Side-chain swaps in a minibinder against a RimI-like acetylase

The target is a ribosomal protein S18 acetylase RimI-like enzyme from Hyphomicrobiales: MPTLNRERGAEVEQNSQIGPAGPDDFPAIRALCNGFLDWCRSRYGENAWFVDRYYTPEQWASLLNSLPRIHAAPDGEILVARLDGKVVGCVMMQRIDKHTCEMKRMFIGPEGRGLGLGRRLAETLVRVAAERGYTTMRLDTGRNHDEALRLYRSLGFMEITPYYEAPPELRNHLVFMEASLAA

The starting binder has 64 residues: MSIREQIRDLRAAMERFAHDTGFPNVFDDDGMDAVMDDDSVDPDVKALFRKYRAKLRELLRQLA

Folding the sequences together gives this model.
């Protein structure tokens, strides 16, 4: 019998695509964002209350409704990962200023995990940002998100001081990072 | 929590939301009017900006 893991991996790679989000993708994108919020709650257990303070329901709903405006091309971008035509991951770019953008909302759903899609999304967004003329990309992530931190370090991101004021209860849980996009 | 602590926490939340929504200067002097006059901005984002400013004003009044 053939090795199922190798065959599965090759078939999954052949059937996955990274590209810009279209209007019809937003229900799936919102589901990914909500799934991430639920994942954060489960990860922090009894400390989950600070997640709800950072993402109050009112703020969260308004952010999800505003994603097309906030991340509109060409200043921004929303990329999706599709597996067999189904959106299973996303990442977003937001303009900070003429030279600086931010990577936000890197979310991979359960069906997309373990397939390298997070790396492909991040690499694609970095290339898009450079093509748009940005020279710096920033991000924030959870300090206990070891897999994400390893990915970002491998892409040249380095820890920096915070570039916005975080709520006190969240401040110790965040890492702020930056990469040069200049050639 | 003291009034000063509540003000500090609120300002941090305001700055984060302003940043995330793409209007980092909305709470600076002339920033709110520009956002409120921009019809492309979602009404619920505008409402939250007003709610935050009103809450900050109330806390500052309590401090006086």
């Amino acid at each position: 019998m053939p090795t199922l893991n190798r065959e599965r991996g090759a078939e999954v790679e052949q059937n996955s695509q990274i590209g810009p989000a279209g209007p019809d993708d937003f229900p799936a994108i919102r589901a990914l964002c909500n799934g991430f919020l639920d994942w954060c709650r489960s990860r922090y257990g009894e400390n989950a209350w600070f997640v709800d303070r950072y993402y109050t329901p009112e703020q969260w709903a308004s952010l999800l409704n505003s994603l097309p405006r906030i991340h509109a091309a060409p200043d921004g971008e929303i990329l999706v990962a599709r597996l067999d035509g189904k959106v299973v991951g996303c990442v977003m770019m937001q303009r900070i200023d003429k030279h600086t953008c931010e990577m936000k909302r890197m979310f991979i759903g359960p069906e997309g995990r373990g397939l390298g899609l997070g790396r492909r999304l991040a690499e694609t967004l970095v290339r898009v940002a450079a093509e748009r003329g940005y020279t710096t990309m920033r991000l924030d992530t959870g300090r206990n998100h070891d897999e994400a931190l390893r990915l970002y370090r491998s892409l040249g991101f380095m820890e920096i001081t915070p570039y916005y004021e975080a709520p006190p209860e969240l401040r110790n849980h965040l890492v702020f990072m930056e990469a040069s996009l200049a050639a | 929590m003291s009034i000063r602590e509540q003000i500090r926490d609120l300002r941090a939340a305001m700055e984060r939301f302003a940043h995330d929504t793409g209007f980092p200067n909305v709470f600076d002097d002339d920033g709110m009017d520009a956002v409120m006059d921009d019809d492309s901005v979602d009404p619920d984002v505008k409402a939250l900006f007003r709610k935050y400013r009103a809450k900050l004003r109330e806390l500052l009044r309590q401090l006086a």

The site includes a mostly helical stretch of the target from Arg53 to Ile70, strand residues such as Gln94, Glu102 and Lys104, and a loop from Tyr163 to Pro167. The binder meets it with its first and third helices and nearby loops. All structures and binding effects here are computed predictions, not measurements. Each mutant is made from, and compared with, the best design so far, called the baseline.

Arg16Val + Lys51Asn makes predicted binding much weaker. In the binder's first helix, Arg16 hydrogen-bonds to target Gln59 and the Tyr54 backbone, whereas valine only rests against target Ala166. In the third helix, Asn51 gives up a salt bridge to target Glu58. Either loss could be responsible.

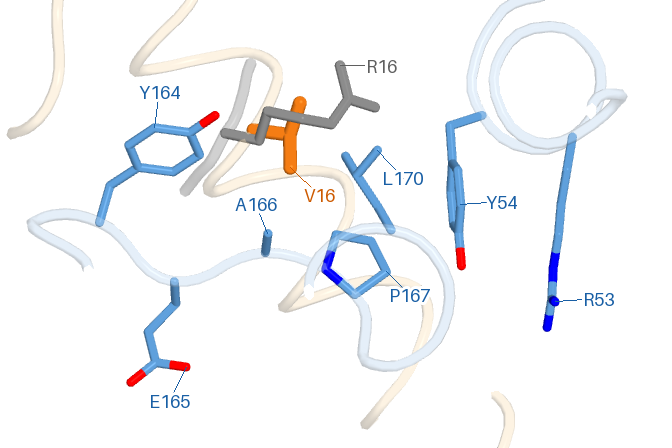
Arg16Val near target Tyr54 and Ala166, with the old side chain gray, the new one orange and target residues blue. Dashes in these pictures mark polar contacts in a single prediction; the text goes by what most predictions agree on, which may be fewer bonds.

Asp20Leu is far less likely to bind, by the model. Asp20, in the first helix, forms a salt bridge with target Lys104, and with leucine there the binder cannot be placed reliably. Leucine is similar in size but uncharged, which suggests that the charge pairing matters.

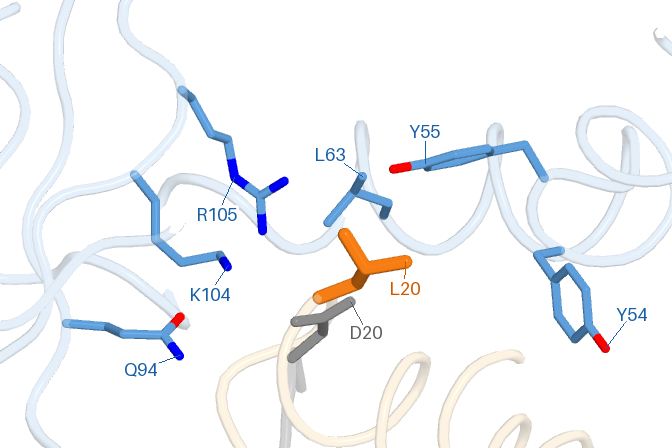
Asp20Leu beside target Tyr55, Lys104 and Arg105.

Arg16Ser + Leu48Met underperforms in silico. Serine still touches target Tyr54 but makes neither of arginine's hydrogen bonds. Met48, in the third helix, keeps the contact with target Glu58 and adds Gln59. Lost reach at position 16 is a plausible cause, though the swaps are not separated.

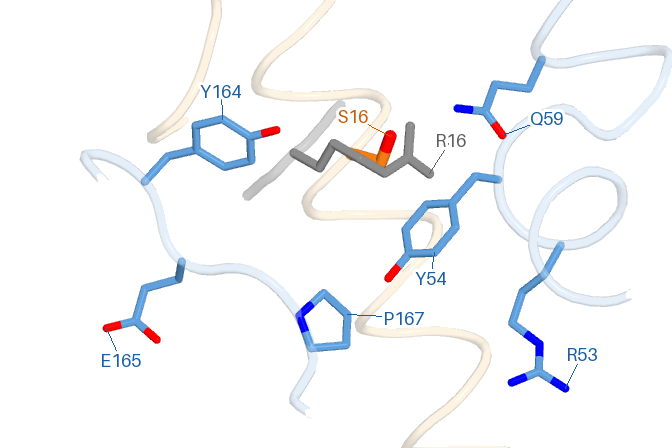
Arg16Ser with target Tyr54 and Gln59.

With Val41Leu + Asp44Glu, the modelled interaction gets weaker. Binder loop position 41 only grazes target Arg69 either way. In the third helix, Asp44 sits against target Ser62, while the longer glutamate merely brushes Ser62 and Asn65. Binder Arg16 also loses its bond to target Gln59, so the cost may be spread out.

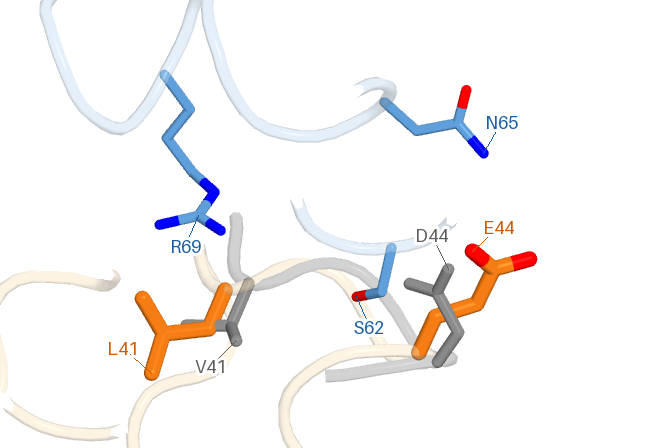
Val41Leu + Asp44Glu near target Ser62, Asn65 and Arg69.

Glu15Gln + Asp20Arg gives much weaker predicted binding, with no dependable placement on the target. In the baseline, first-helix Glu15 bonds to the backbone of target Glu165. Glutamine could in principle do the same, so suspicion falls more on Arg20, which would bring a positive charge up to target Lys104.

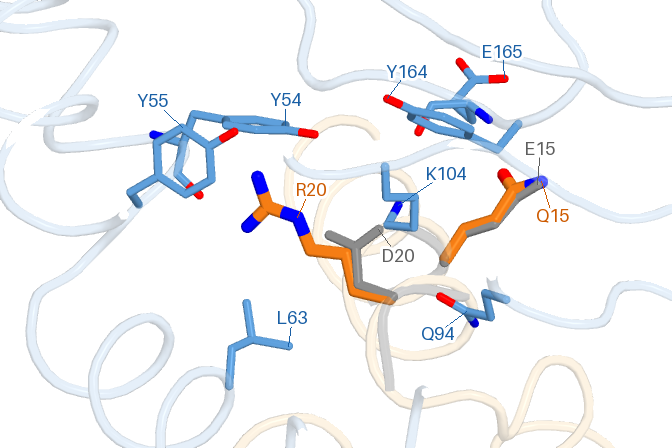
Glu15Gln + Asp20Arg laid onto the earlier design's pose, near target Glu165 and Lys104.

Asp9Tyr + Asp42Glu outperforms in silico and becomes the baseline. First-helix Asp9 has no lasting contact, but tyrosine lies against target Arg53 and Glu169 and hydrogen-bonds to the latter. In the loop, Glu42 keeps the bond to target Ser66 and, presumably through its extra length, adds a salt bridge to Arg69. Binder Arg16 also switches its polar contacts to target Asp140 and Tyr164. Neither swap can take sole credit here.

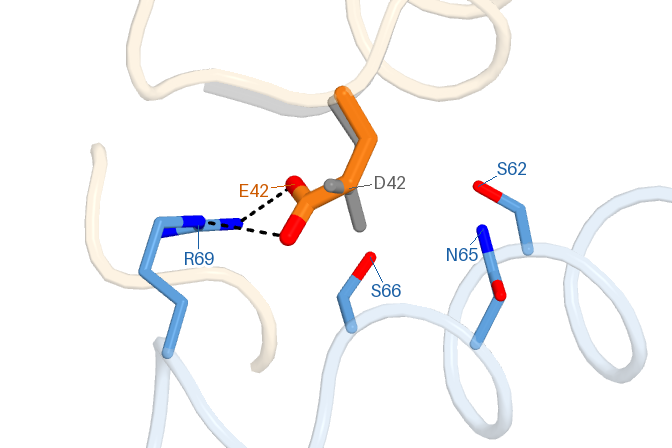
Asp42Glu beside target Ser66 and Arg69.

Glu15Arg leaves predicted binding about the same and is not kept. Glu15 hardly meets target Glu165 in this baseline, and arginine forms a salt bridge with it. Competition from water may explain why the pair adds so little.

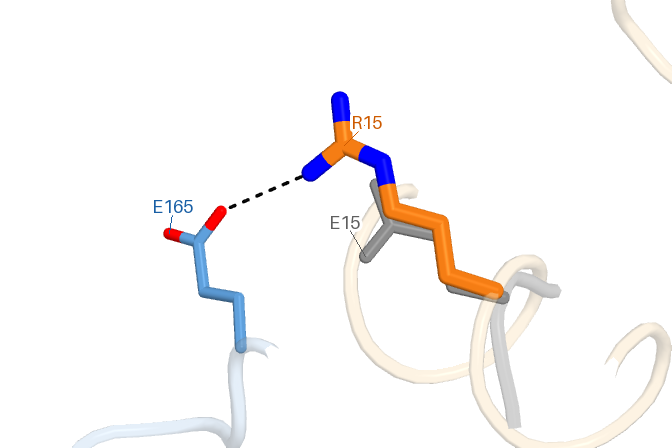
Glu15Arg with target Glu165.

Val45Ile performs on a par with the baseline in silico, so valine stays. This third-helix residue skims target Ser62, Ser66 and Arg69. Isoleucine's extra carbon brings firmer contact with Ser62, apparently too small a gain to matter.

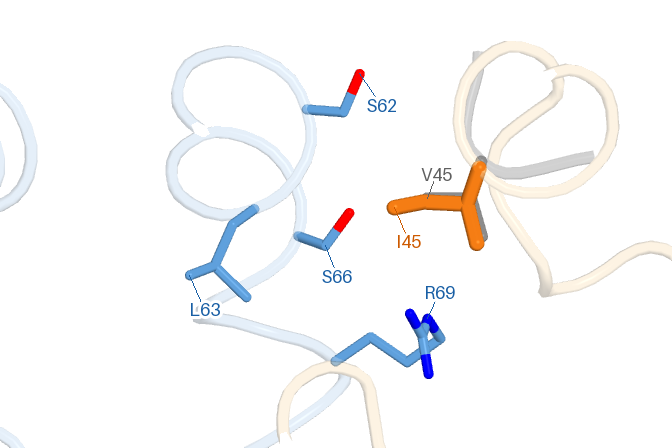
Val45Ile near target Ser62, Ser66 and Arg69.

For Asp20Phe + Asp44Asn, the modelled interaction gets much weaker. Phenylalanine lies against target Tyr54 and Tyr55 but forfeits the Lys104 salt bridge, while Asn44 still meets target Ser62. Binder Arg16 also loses its links to target Asp140 and Tyr164. Taken with Asp20Leu, this suggests that hydrophobic contact cannot replace the carboxylate.

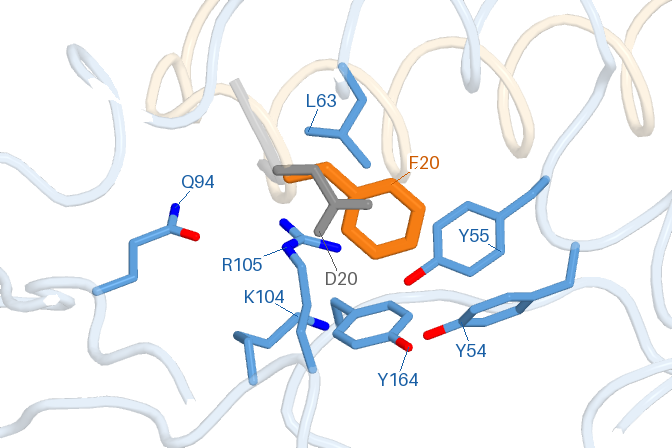
Asp20Phe among target Tyr54, Tyr55 and Lys104.

Phe17Ser is less likely to bind, by the model. The first-helix ring presses on target Gln59, which serine scarcely reaches, and binder Glu42 loses its bond to target Ser66. New contacts appear elsewhere without compensating, so the ring's bulk probably helps seat the helix.

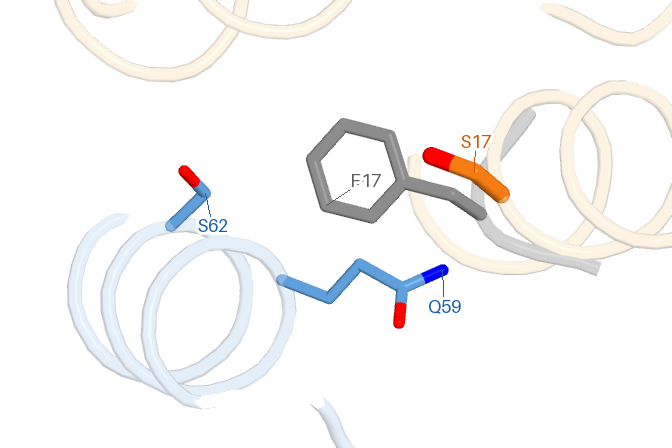
Phe17Ser beside target Gln59 and Ser62.

Tyr9Gln makes little difference to predicted binding, and tyrosine is retained. Glutamine trades the ring's packing and its bond to target Glu169 for a hydrogen bond to target Arg53. The earlier gain therefore seems not to need an aromatic residue here.

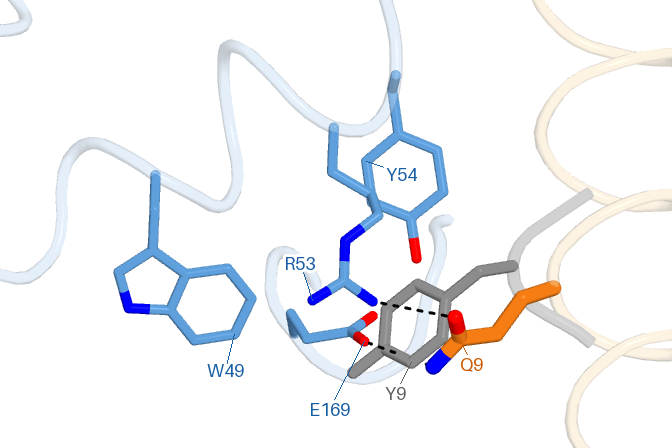
Tyr9Gln near target Arg53 and Glu169.

With Thr21Met, predicted binding is stronger, and the swap joins the baseline. At the end of the first helix, threonine touches target Ile70 and bonds through its backbone to Arg69. Methionine keeps both contacts and extends to target Ser62 and Leu63, probably filling a partly hydrophobic patch. Meanwhile binder Arg16 exchanges its polar links to target Asp140 and Tyr164 for packing against Ala166 and Leu170.

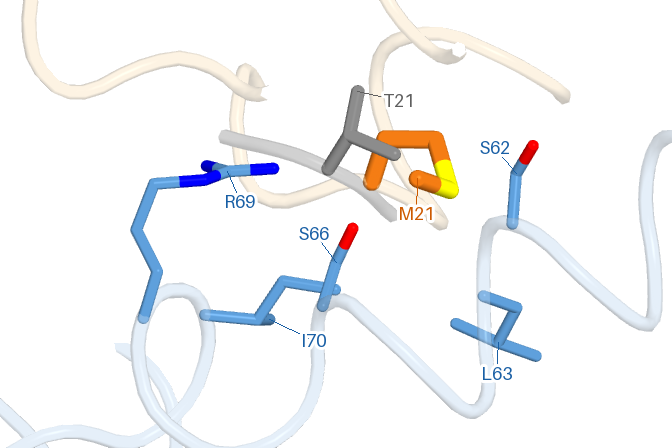
Thr21Met among target Ser62, Leu63, Arg69 and Ile70.

Gly22Arg underperforms this baseline in silico. In the loop after the first helix, arginine turns glycine's faint contacts with target Ile70 and Gln94 into real packing, but puts its charge near target Arg95. Binder Asp20 also loses a backbone bond to target Arg105. Repulsion is a likely cause, and the loop may also need glycine's flexibility.

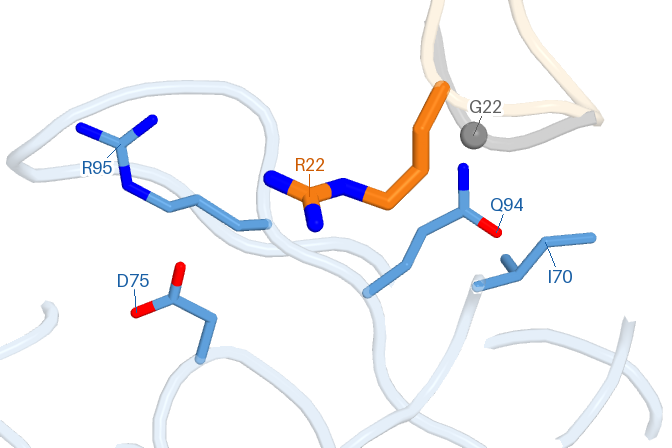
Gly22Arg near target Ile70, Gln94 and Arg95.

Glu15Arg, now alongside Met21, leaves the modelled interaction essentially unchanged and is set aside. A salt bridge to target Glu165 replaces the hydrogen bond to that residue's backbone, while binder Asn25 loses its bond to the backbone of target Ile96. The changes may simply balance.

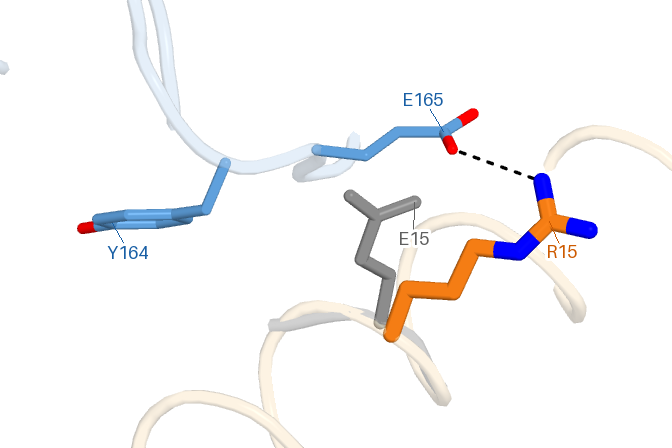
Glu15Arg beside target Tyr164 and Glu165.

Glu15Arg + Arg16Met is about as likely to bind as the baseline, by the model, and is not adopted. Arg15 again pairs with target Glu165. Met16 loses arginine's hydrogen bonds, yet still lies against target Tyr54, Tyr164, Ala166 and Leu170, and adds Pro167. Since Glu15Arg alone is neutral, length and packing seem to matter more than charge at position 16, which also fits the valine and serine mutants.

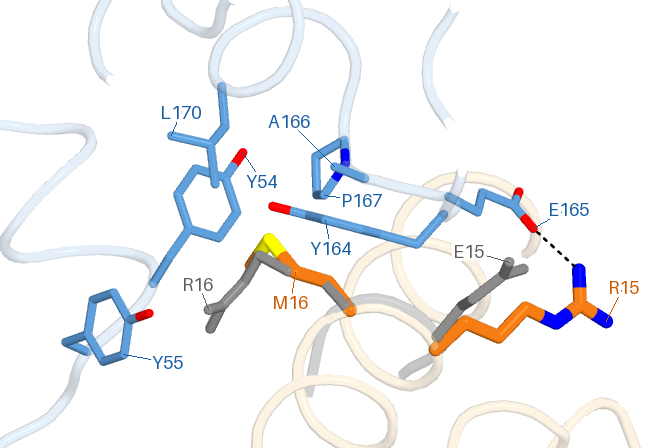
Glu15Arg + Arg16Met with target Tyr54, Tyr164, Glu165 and Leu170.

Gly22Arg + Met36Leu weakens predicted binding. Position 36, in the binder's second helix, has no consistent target contact with either residue. Arg22 again approaches target Arg95, and binder Asp20 loses both its backbone bond and its salt bridge to target Arg105. The resemblance to Gly22Arg alone points to that swap.

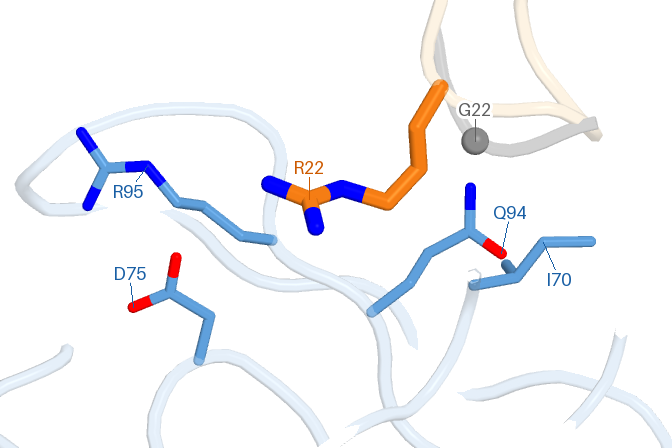
Gly22Arg in the double mutant, near target Ile70, Gln94 and Arg95.

The best design overall carries Asp9Tyr + Thr21Met + Asp42Glu, with a confidently modelled interface and much stronger predicted binding than the start: MSIREQIRYLRAAMERFAHDMGFPNVFDDDGMDAVMDDDSVEPDVKALFRKYRAKLRELLRQLA

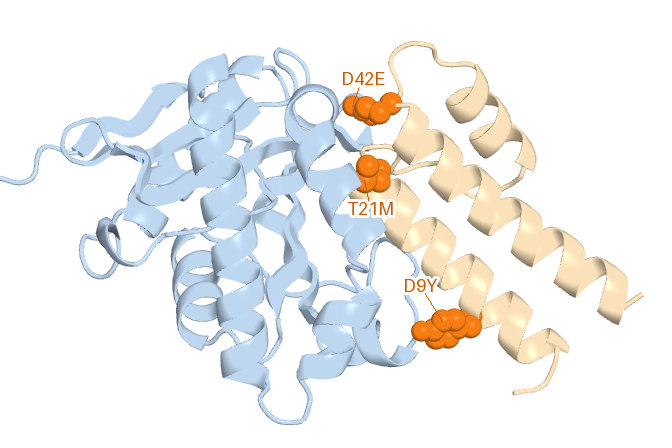
The final complex, with the target pale blue, the binder pale orange and the side chains of Asp9Tyr + Thr21Met + Asp42Glu as orange spheres.

So what does this target want? Above all, the predictions favor aspartate at binder position 20, facing target Lys104 and Arg105. Along the same helix they favor a long side chain at 16, arginine or methionine, between target Tyr54 and the loop around Ala166; a bulky Phe17 against target Gln59; and Met21 reaching target Leu63 and Ile70. They also favor Glu42 beside target Ser66 and Arg69, together with a hydrogen-bonding tyrosine or glutamine at 9. The third helix adds contacts from Asp44 to target Ser62 and from Lys51 to target Glu58, though their individual worth is untested.

Binder positions 15 and 45 tolerate the swaps tried without predicted benefit. The predictions argue against hydrophobic or positive residues at 20, short side chains at 16 or 17, and arginine in place of Gly22, next to target Arg95.